# Editing an antibody against a Salinicola DUF968 protein

Let's begin with the surface our antibody covers. It belongs to a DUF968 domain-containing protein from Salinicola, and it is mostly helical, mixing acidic, polar and hydrophobic side chains, with a short loop alongside.

Here is the target: MKRTALKRKTALTARQPMRRKSPRKREASPKPRKTDPRFRSPAYLRWVRSMPCCVCLQDATDAHHVIGLGWGLSGMGMTAPDSFAMPACRECHGDIHRDPELQRHQSDWLLQIIGYGLRQFPAGPIHDALIEARTFVMSKWEGSQ

And here is the starting antibody Fv: VH: EVQLVESGGGLIQPGGSLRLSCAASGITISSSAMTWVRQAPGKGLEWVSVIDRYGKTKYADSVKGRFTISRDNSKNTLYLQMSSLRAEDTAVYYCAREIPTHAFDVWGQGTTVTVSS VL: DIQLTQSPSFLSASVGDRVTITCRASQGIYISLAWYQQKPGKAPNLLIYAAYRLESGVPSRFSGSGSGTEFTLTISSLQPEDFATYYCQQSQQYPFTFGQGTKLEIK

The predicted pose of the binder on its target:
Amino acid sequence: MKRTALKRKTALTARQPMRRKSPRKREASPKPRKTDPRFRSPAYLRWVRSMPCCVCLQDATDAHHVIGLGWGLSGMGMTAPDSFAMPACRECHGDIHRDPELQRHQSDWLLQIIGYGLRQFPAGPIHDALIEARTFVMSKWEGSQ
Amino acid sequence: EVQLVESGGGLIQPGGSLRLSCAASGITISSSAMTWVRQAPGKGLEWVSVIDRYGKTKYADSVKGRFTISRDNSKNTLYLQMSSLRAEDTAVYYCAREIPTHAFDVWGQGTTVTVSS
Amino acid sequence: DIQLTQSPSFLSASVGDRVTITCRASQGIYISLAWYQQKPGKAPNLLIYAAYRLESGVPSRFSGSGSGTEFTLTISSLQPEDFATYYCQQSQQYPFTFGQGTKLEIK
């Protein structure tokens, strides 16, 4: 039997307040990075937590963001984009953080959840982010030598 | 090298009991989900039971209440205790390691259980 | 439970042929599908998992494709050692289930 539990987690929404550039001149001053443009979607993470745990297939409670693969998606106090989250129960979520063997399978879990996500969100910003994430994961999957 | 070796199969009458063993080497069975899969003569594969890394178990409906999966971590050995055996339990029983993506990457060579009057 | 139906159940082909075996799931399983090869008297061997990924040591003539409910296993150039029965297995939810098998005979 399969069960799915929904549990919401807060996600960061990163936004860069941008205005159309009016003056024509060299954009000389470096803009300090005020926000990380990484994809963040509370709605997507809420849906991810409604799916079975990728490790044990029991009800998930957490959205686990990819770690430990050397992909450059996390660090400096920021998690990977929300499009790189996968469902996990609390116990398995902790185990993924502690176990490099489990971490090695995150690309398979990501491709699984992204595929369902593309069907759940057939258009819009979530869909676009998932297409981009799938392309990225596929490139790492083939080149994980 | 990873290896799984089943034992304990044999001929038994309906209603009898039997315990299968699966000795593992090259892996620690408590760090993986471990599974029994069976194959009746001339038939396909049927998933029977799993014990996950936390000791939680699941069973196919056809064996629920009659079979018990367990492990002894100190012996690195998986078990299947079978009771109330029926003719339809006649099969080769394989133990297998379940990878985190839920396929089976390592299989034993199987042990044969024949349930016949 | 998720039912898997393989086709064909039996296939006869010549060395060098391209062979395709299909697996249909009774409900969506995204890419949660594995393929196994079993030779007479032997345990199954994992060929492909996650619908597409080739298990270590499996020859590159084997490939998998599909998602959702329709999946294929392809052998690009059949070899004599490929005589076997092939099974698909869904890994989406317990209880895990297998297709009924496809027996491949080499002419």
């Amino acid at each position: 039997m399969k069960r799915t539990a929904l549990k919401r987690k807060t996600a960061l929404t990163a936004r860069q307040p941008m205005r159309r550039k009016s003056p024509r001149k060299r954009e000389a001053s470096p803009k300090p990075r005020k926000t990380d443009p990484r994809f963040r979607s509370p709605a997507y993470l809420r849906w991810v937590r409604s799916m079975p745990c990728c490790v044990c297939l029991q009800d998930a409670t957490d959205a686990h963001h990819v770690i430990g693969l050397g992909w450059g998606l996390s660090g400096m106090g920021m998690t990977a984009p929300d499009s790189f989250a996968m469902p996990a129960c609390r116990e398995c979520h902790g185990d993924i953080h502690r176990d490099p063997e489990l971490q090695r399978h995150q690309s398979d879990w990501l491709l699984q959840i992204i595929g369902y996500g593309l069907r759940q969100f057939p258009a819009g910003p979530i869909h676009d982010a998932l297409i981009e994430a799938r392309t990225f994961v596929m490139s790492k999957w083939e080149g994980s030598q | 090298e990873v290896q799984l070796v089943e034992s304990g199969g044999g001929l038994i009458q309906p209603g009898g009991s039997l315990r299968l063993s699966c000795a593992a080497s090259g892996i620690t069975i408590s760090s993986s989900a471990m599974t029994w899969v069976r194959q009746a003569p001339g038939k396909g594969l049927e998933w029977v039971s799993v014990i996950d890394r936390y000791g939680k178990t699941k069973y196919a409906d056809s064996v629920k209440g009659r079979f018990t999966i367990s492990r002894d971590n100190s012996k690195n050995t998986l078990y299947l205790q079978m009771s109330s055996l029926r003719a339809e339990d006649t099969a080769v029983y394989y133990c297998a390691r379940e990878i985190p993506t839920h396929a089976f990457d390592v299989w034993g060579q199987g042990t044969t259980v024949t349930v016949s009057s | 439970d998720i039912q898997l139906t393989q086709s064909p159940s039996f296939l006869s082909a010549s060395v060098g042929d391209r062979v395709t075996i299909t697996c249909r799931a009774s409900q969506g399983i995204y890419i949660s599908l594995a393929w196994y090869q079993q030779k007479p008297g032997k345990a199954p061997n994992l060929l492909i998992y996650a619908a597409y990924r080739l298990e270590s040591g499996v020859p590159s003539r084997f490939s998998g494709s599909g998602s959702g409910t329709e999946f294929t296993l392809t052998i690009s150039s059949l070899q004599p050692e490929d005589f076997a029965t092939y099974y698909c297995q869904q890994s989406q939810q317990y209880p895990f289930t297998f297709g009924q098998g496809t027996k491949l005979e080499i002419k």

Every structure and binding outcome here is computed rather than measured. Numbering runs sequentially along each chain; antibody residues are labelled heavy or light, and all others are the target's. Each mutant is built on the best design so far, the incumbent.

## Heavy Arg53Tyr/light Ser32Ile

Heavy Arg53 grazes Asp95, Asp99 and Leu102, while light Ser32 hydrogen-bonds to Gln112. In this binder, swapping them for tyrosine and isoleucine sharply reduces predicted binding. No reliable pose emerges, so we can only suspect lost charge attraction or crowding at Gln112.

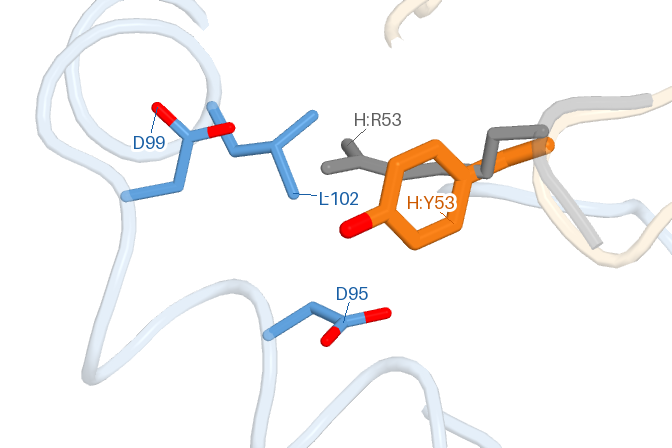
Heavy Arg53Tyr on the earlier pose, old side chain gray and new orange, with target Asp95, Asp99 and Leu102 in blue. Throughout, dashed lines are the polar contacts of just the one model drawn; a bond that most other predictions lack is treated as absent in the text.

## Light Tyr30Leu/Tyr52Asn

Light Tyr30 lies against Leu111, Gln112, Gly115 and Tyr116, hydrogen-bonding to the Leu111 backbone, and light Tyr52 rests on Trp141. Here's the takeaway for Tyr30Leu/Tyr52Asn: predicted binding deteriorates. The mutant cannot be placed with confidence, though removing both rings plausibly costs packing.

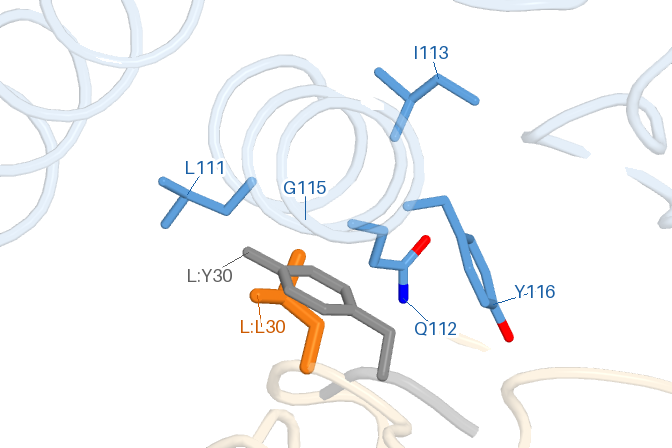
Light Tyr30Leu with target Leu111, Gln112, Gly115 and Tyr116.

## Light Tyr52Phe

Now light Tyr52, on Trp141, loses just its hydroxyl. Assessed against the target, this mutant is predicted to bind less strongly than the incumbent. The phenylalanine finds no stable partner, and light Tyr30 stops packing against Leu111, suggesting that this patch loosens.

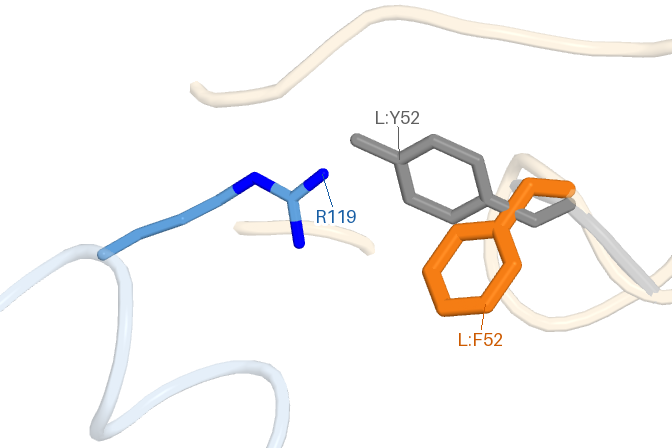
Light Tyr52Phe with target Arg119, the old binder overlaid on the new pose.

## Heavy Tyr54His

Heavy Tyr54, in CDR-H2, touches Glu91, Cys92 and Asp95 and hydrogen-bonds to Asp95. So, the histidine mutant versus the incumbent: the mutant is predicted to bind tighter, and we carry it forward. Histidine keeps the Glu91 packing and the Asp95 bond. A smaller polar ring may suit this acidic patch, although the contacts alone don't explain the gain.

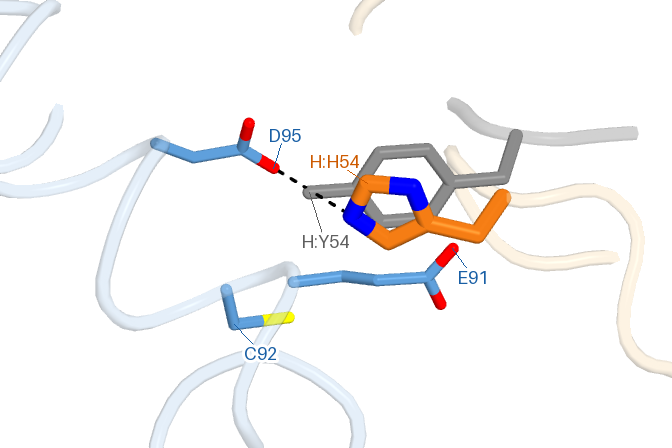
Heavy Tyr54His with target Glu91, Cys92 and Asp95.

## Light Tyr30Trp

Light Tyr30, in CDR-L1, now sits against Leu111, Gln112 and Gly115. In this binder, tryptophan there does not appreciably alter predicted binding, so tyrosine stays. In a shifted pose, tryptophan hydrogen-bonds to the Leu111 backbone and covers Gln112, Gly115 and Tyr116, while heavy Lys56 leaves Gln58. The changes may simply cancel.

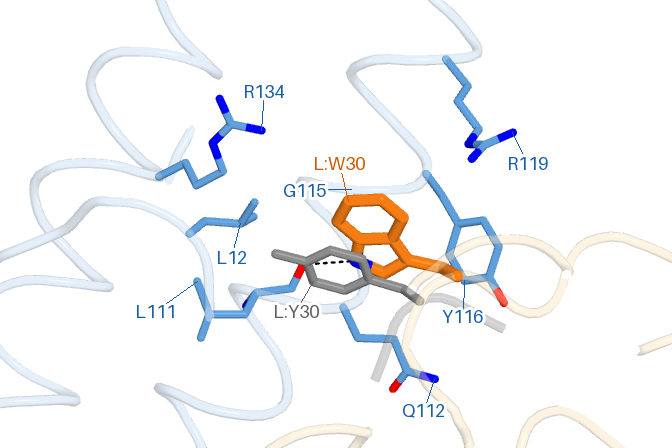
Light Tyr30Trp with target residues including Leu111, Gln112, Gly115 and Tyr116.

## Light Ser32Ala/Tyr52Phe

Light Ser32 hydrogen-bonds to Gln112, and light Tyr52 leans on Trp141. The takeaway for Ser32Ala/Tyr52Phe: predicted binding improves, and both edits join the incumbent.

The pose moves, alanine bonds to Gln112 through its backbone, phenylalanine holds Trp141, and light Arg53 gains packing against Asp108. Remember that light Tyr52Phe alone hurts the starting design. Its effect may depend on its surroundings, and we cannot credit either edit separately.

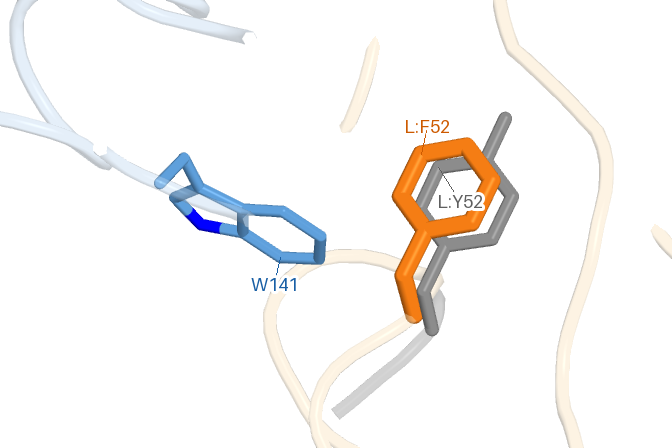
Light Tyr52Phe with target Trp141.

## Heavy Arg53Leu/light Tyr49Asp

Heavy Arg53 now forms salt bridges with Asp95 and Asp99, while light Tyr49, in the framework, brushes Asp108. With leucine and aspartate in their places, the mutant is predicted to bind far less strongly than the incumbent.

Leucine meets Val55 and Leu102 in an altered pose, aspartate finds no lasting contact, and CDR-L1 loses backbone bonds. The likely costs are the missing salt bridges and a negative charge near Asp108, but we cannot separate them.

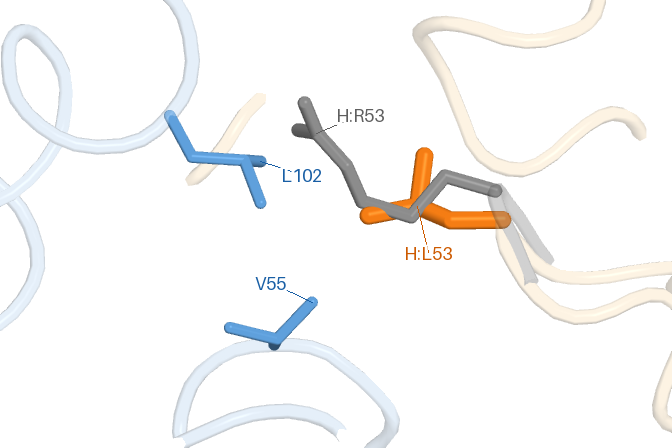
Heavy Arg53Leu with target Val55 and Leu102, the old binder overlaid on the new pose.

## Heavy His54Arg/His102Ile

Heavy His54 engages Glu91 and Asp95. Heavy His102, in CDR-H3, hydrogen-bonds to the Cys54 backbone and touches Val55 and Leu57. So, this double mutant versus the incumbent: its predicted binding is weaker.

Arginine makes salt bridges to Glu91 and Asp95 but approaches the target's Arg98. Isoleucine leaves the loop for Asp108 and Trp109 as the pose shifts. Charge repulsion, the lost loop anchor, or both could outweigh the new bridges.

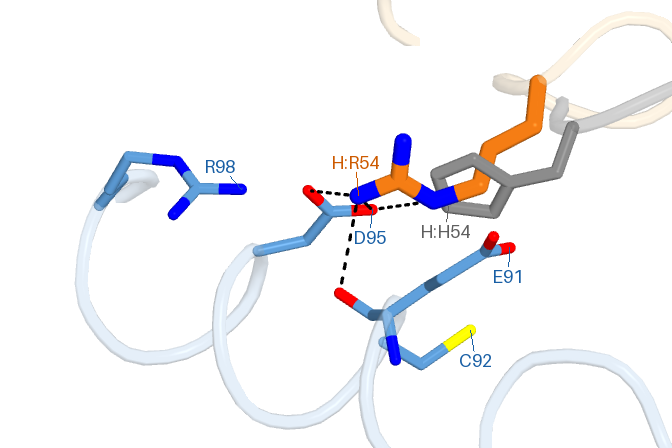
Heavy His54Arg with target Glu91, Cys92, Asp95 and Arg98.

## Light Tyr94Phe

Light Tyr94, in CDR-L3, rests against Leu57. In this binder, phenylalanine leaves predicted binding about the same, and the incumbent stands. The ring still reaches Leu57 despite a change of pose, so the hydroxyl looks dispensable.

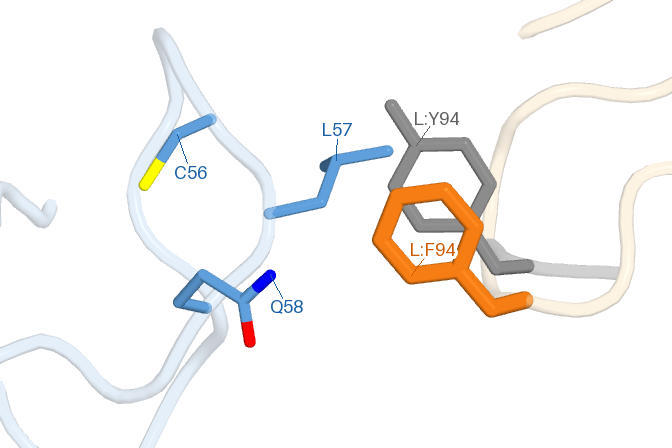
Light Tyr94Phe with target Cys56, Leu57 and Gln58.

## Light Ala32Gly

Light Ala32 bonds to Gln112 through its backbone. Here's the takeaway for glycine: predicted binding holds steady, and we keep alanine. Glycine only skims Gln112, suggesting that neither the methyl group nor that bond is essential.

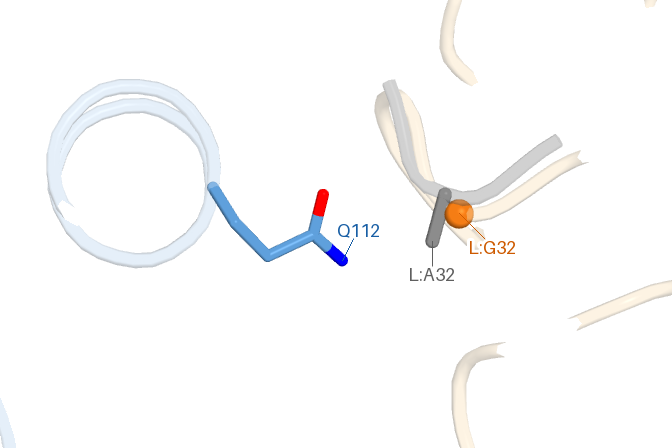
Light Ala32Gly with target Gln112.

## Light Ile31Leu/Tyr94Met

Light Ile31 touches Leu111 and Gln112, with a backbone bond to the latter, and light Tyr94 touches Leu57. This mutant is predicted to bind the target about as strongly as the incumbent, which stays. Leucine retains Leu111 and the backbone bond, and methionine covers Leu57, although light Gln92 loses its bond to Tyr116. Other hydrophobic side chains can apparently do these jobs.

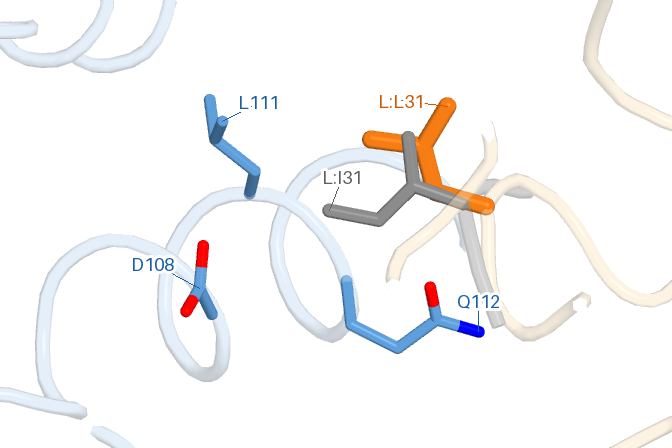
Light Ile31Leu with target Asp108, Leu111 and Gln112.

## Heavy Thr101Ser/light Gln92Asn

Heavy Thr101 sits against Asp108, while light Gln92 hydrogen-bonds to Gln112 and Tyr116 and leans on that ring. So, the serine and asparagine mutant versus the incumbent: it is predicted to bind tighter, and both edits go forward.

In the adjusted pose, serine hydrogen-bonds to His105 and Asp108, asparagine keeps glutamine's bonds, and light Tyr30 gains one to Arg119. Trimming these side chains may let polar groups align better, but the credit belongs to the pair.

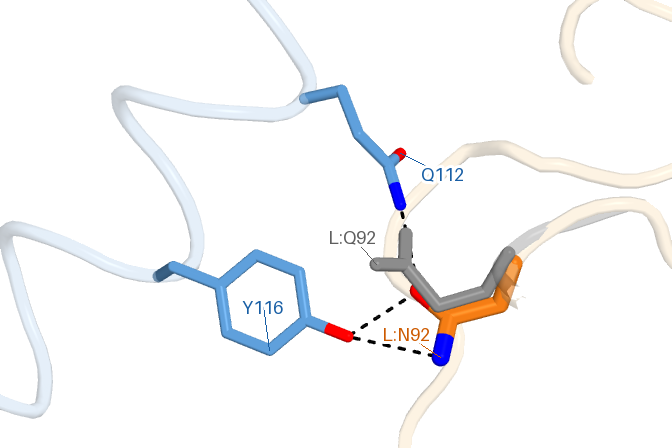
Light Gln92Asn with target Gln112 and Tyr116.

## Light Tyr94Asn

We return to light Tyr94, on Leu57. In this binder, asparagine makes little difference to predicted binding, so tyrosine remains. Asparagine hardly reaches Leu57, and light Tyr30 lets go of Arg119 as the pose moves. Neither contact appears decisive.

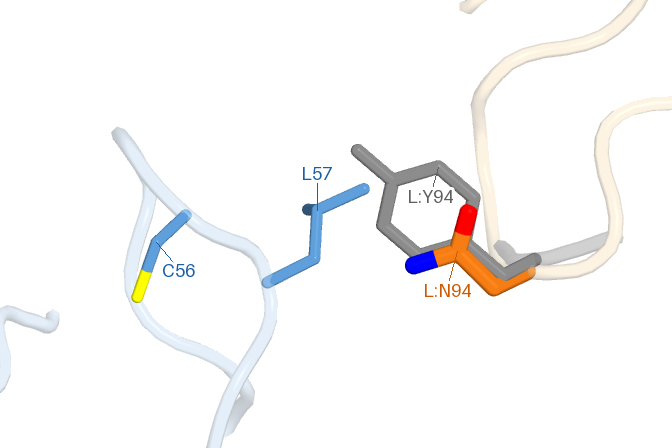
Light Tyr94Asn with target Cys56 and Leu57.

## Heavy Lys58Thr/light Arg53Tyr

Heavy Lys58 grazes Gln58. Light Arg53, in CDR-L2, hydrogen-bonds to Ser107, forms a salt bridge with Asp108 and touches Trp141. The takeaway for this pair of edits: predicted binding holds steady, and neither is kept.

Threonine stays peripheral. In a shifted pose, tyrosine bonds to Ser107 and the Asp108 backbone and lies against Leu111 and Trp141, perhaps making up for the salt bridge.

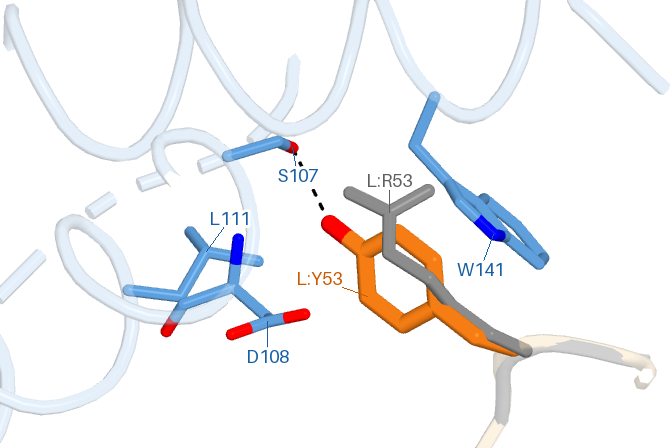
Light Arg53Tyr with target Ser107, Asp108, Leu111 and Trp141, the old binder overlaid on the new pose.

## Light Tyr49Trp/Ala50Val

Light Tyr49 just reaches Asp108, and light Ala50 sits against it. With both enlarged, the mutant is predicted to bind about as strongly as the incumbent, which we retain. Tryptophan hydrogen-bonds to Asp108 and valine preserves the packing, while a shift in pose moves light Tyr30 from Arg119 to Leu111 and Gln112. It looks like an even trade.

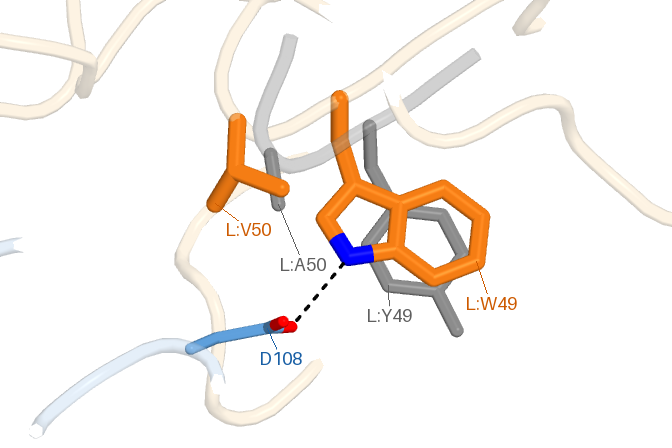
Light Tyr49Trp/Ala50Val with target Asp108.

## What this target wants

Our best design carries heavy Tyr54His/Thr101Ser and light Ser32Ala/Tyr52Phe/Gln92Asn. It is predicted to bind far better than the start, with a confidently modelled interface.

Here is its sequence: VH: EVQLVESGGGLIQPGGSLRLSCAASGITISSSAMTWVRQAPGKGLEWVSVIDRHGKTKYADSVKGRFTISRDNSKNTLYLQMSSLRAEDTAVYYCAREIPSHAFDVWGQGTTVTVSS VL: DIQLTQSPSFLSASVGDRVTITCRASQGIYIALAWYQQKPGKAPNLLIYAAFRLESGVPSRFSGSGSGTEFTLTISSLQPEDFATYYCQQSNQYPFTFGQGTKLEIK

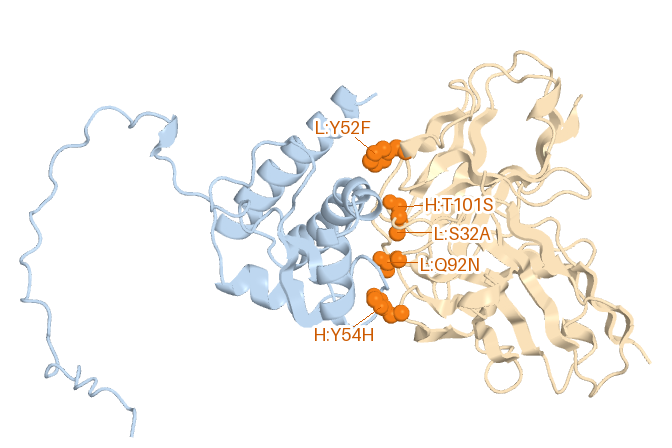
The final complex, target pale blue and binder pale orange, with side chains that differ from the start as orange spheres.

At the acidic patch, the predictions favor arginine at heavy 53, pairing with Asp95 and Asp99, and histidine at heavy 54, the only edit to win on its own. In CDR-H3, they favor heavy Pro100 against Leu102, His105 and Trp109, a small hydrogen-bonding residue at heavy 101, and heavy His102 holding the Cys54 loop.

On the light chain, they favor an aromatic ring at 30, a hydrophobic residue at 31, a small one at 32 and a short amide at 92, gathered around Gln112 and Tyr116, plus a ring at light 52 against Trp141. Light 94 is permissive, and light 49, 50 and 53 each tolerate an alternative.

They disfavor removing heavy Arg53, shedding the rings at light 30 and 52, adding bulk at light 32, placing an acid near Asp108, and combining arginine near Arg98 with loss of the loop anchor. Each of those warnings comes from paired edits, so the individual blame remains an inference.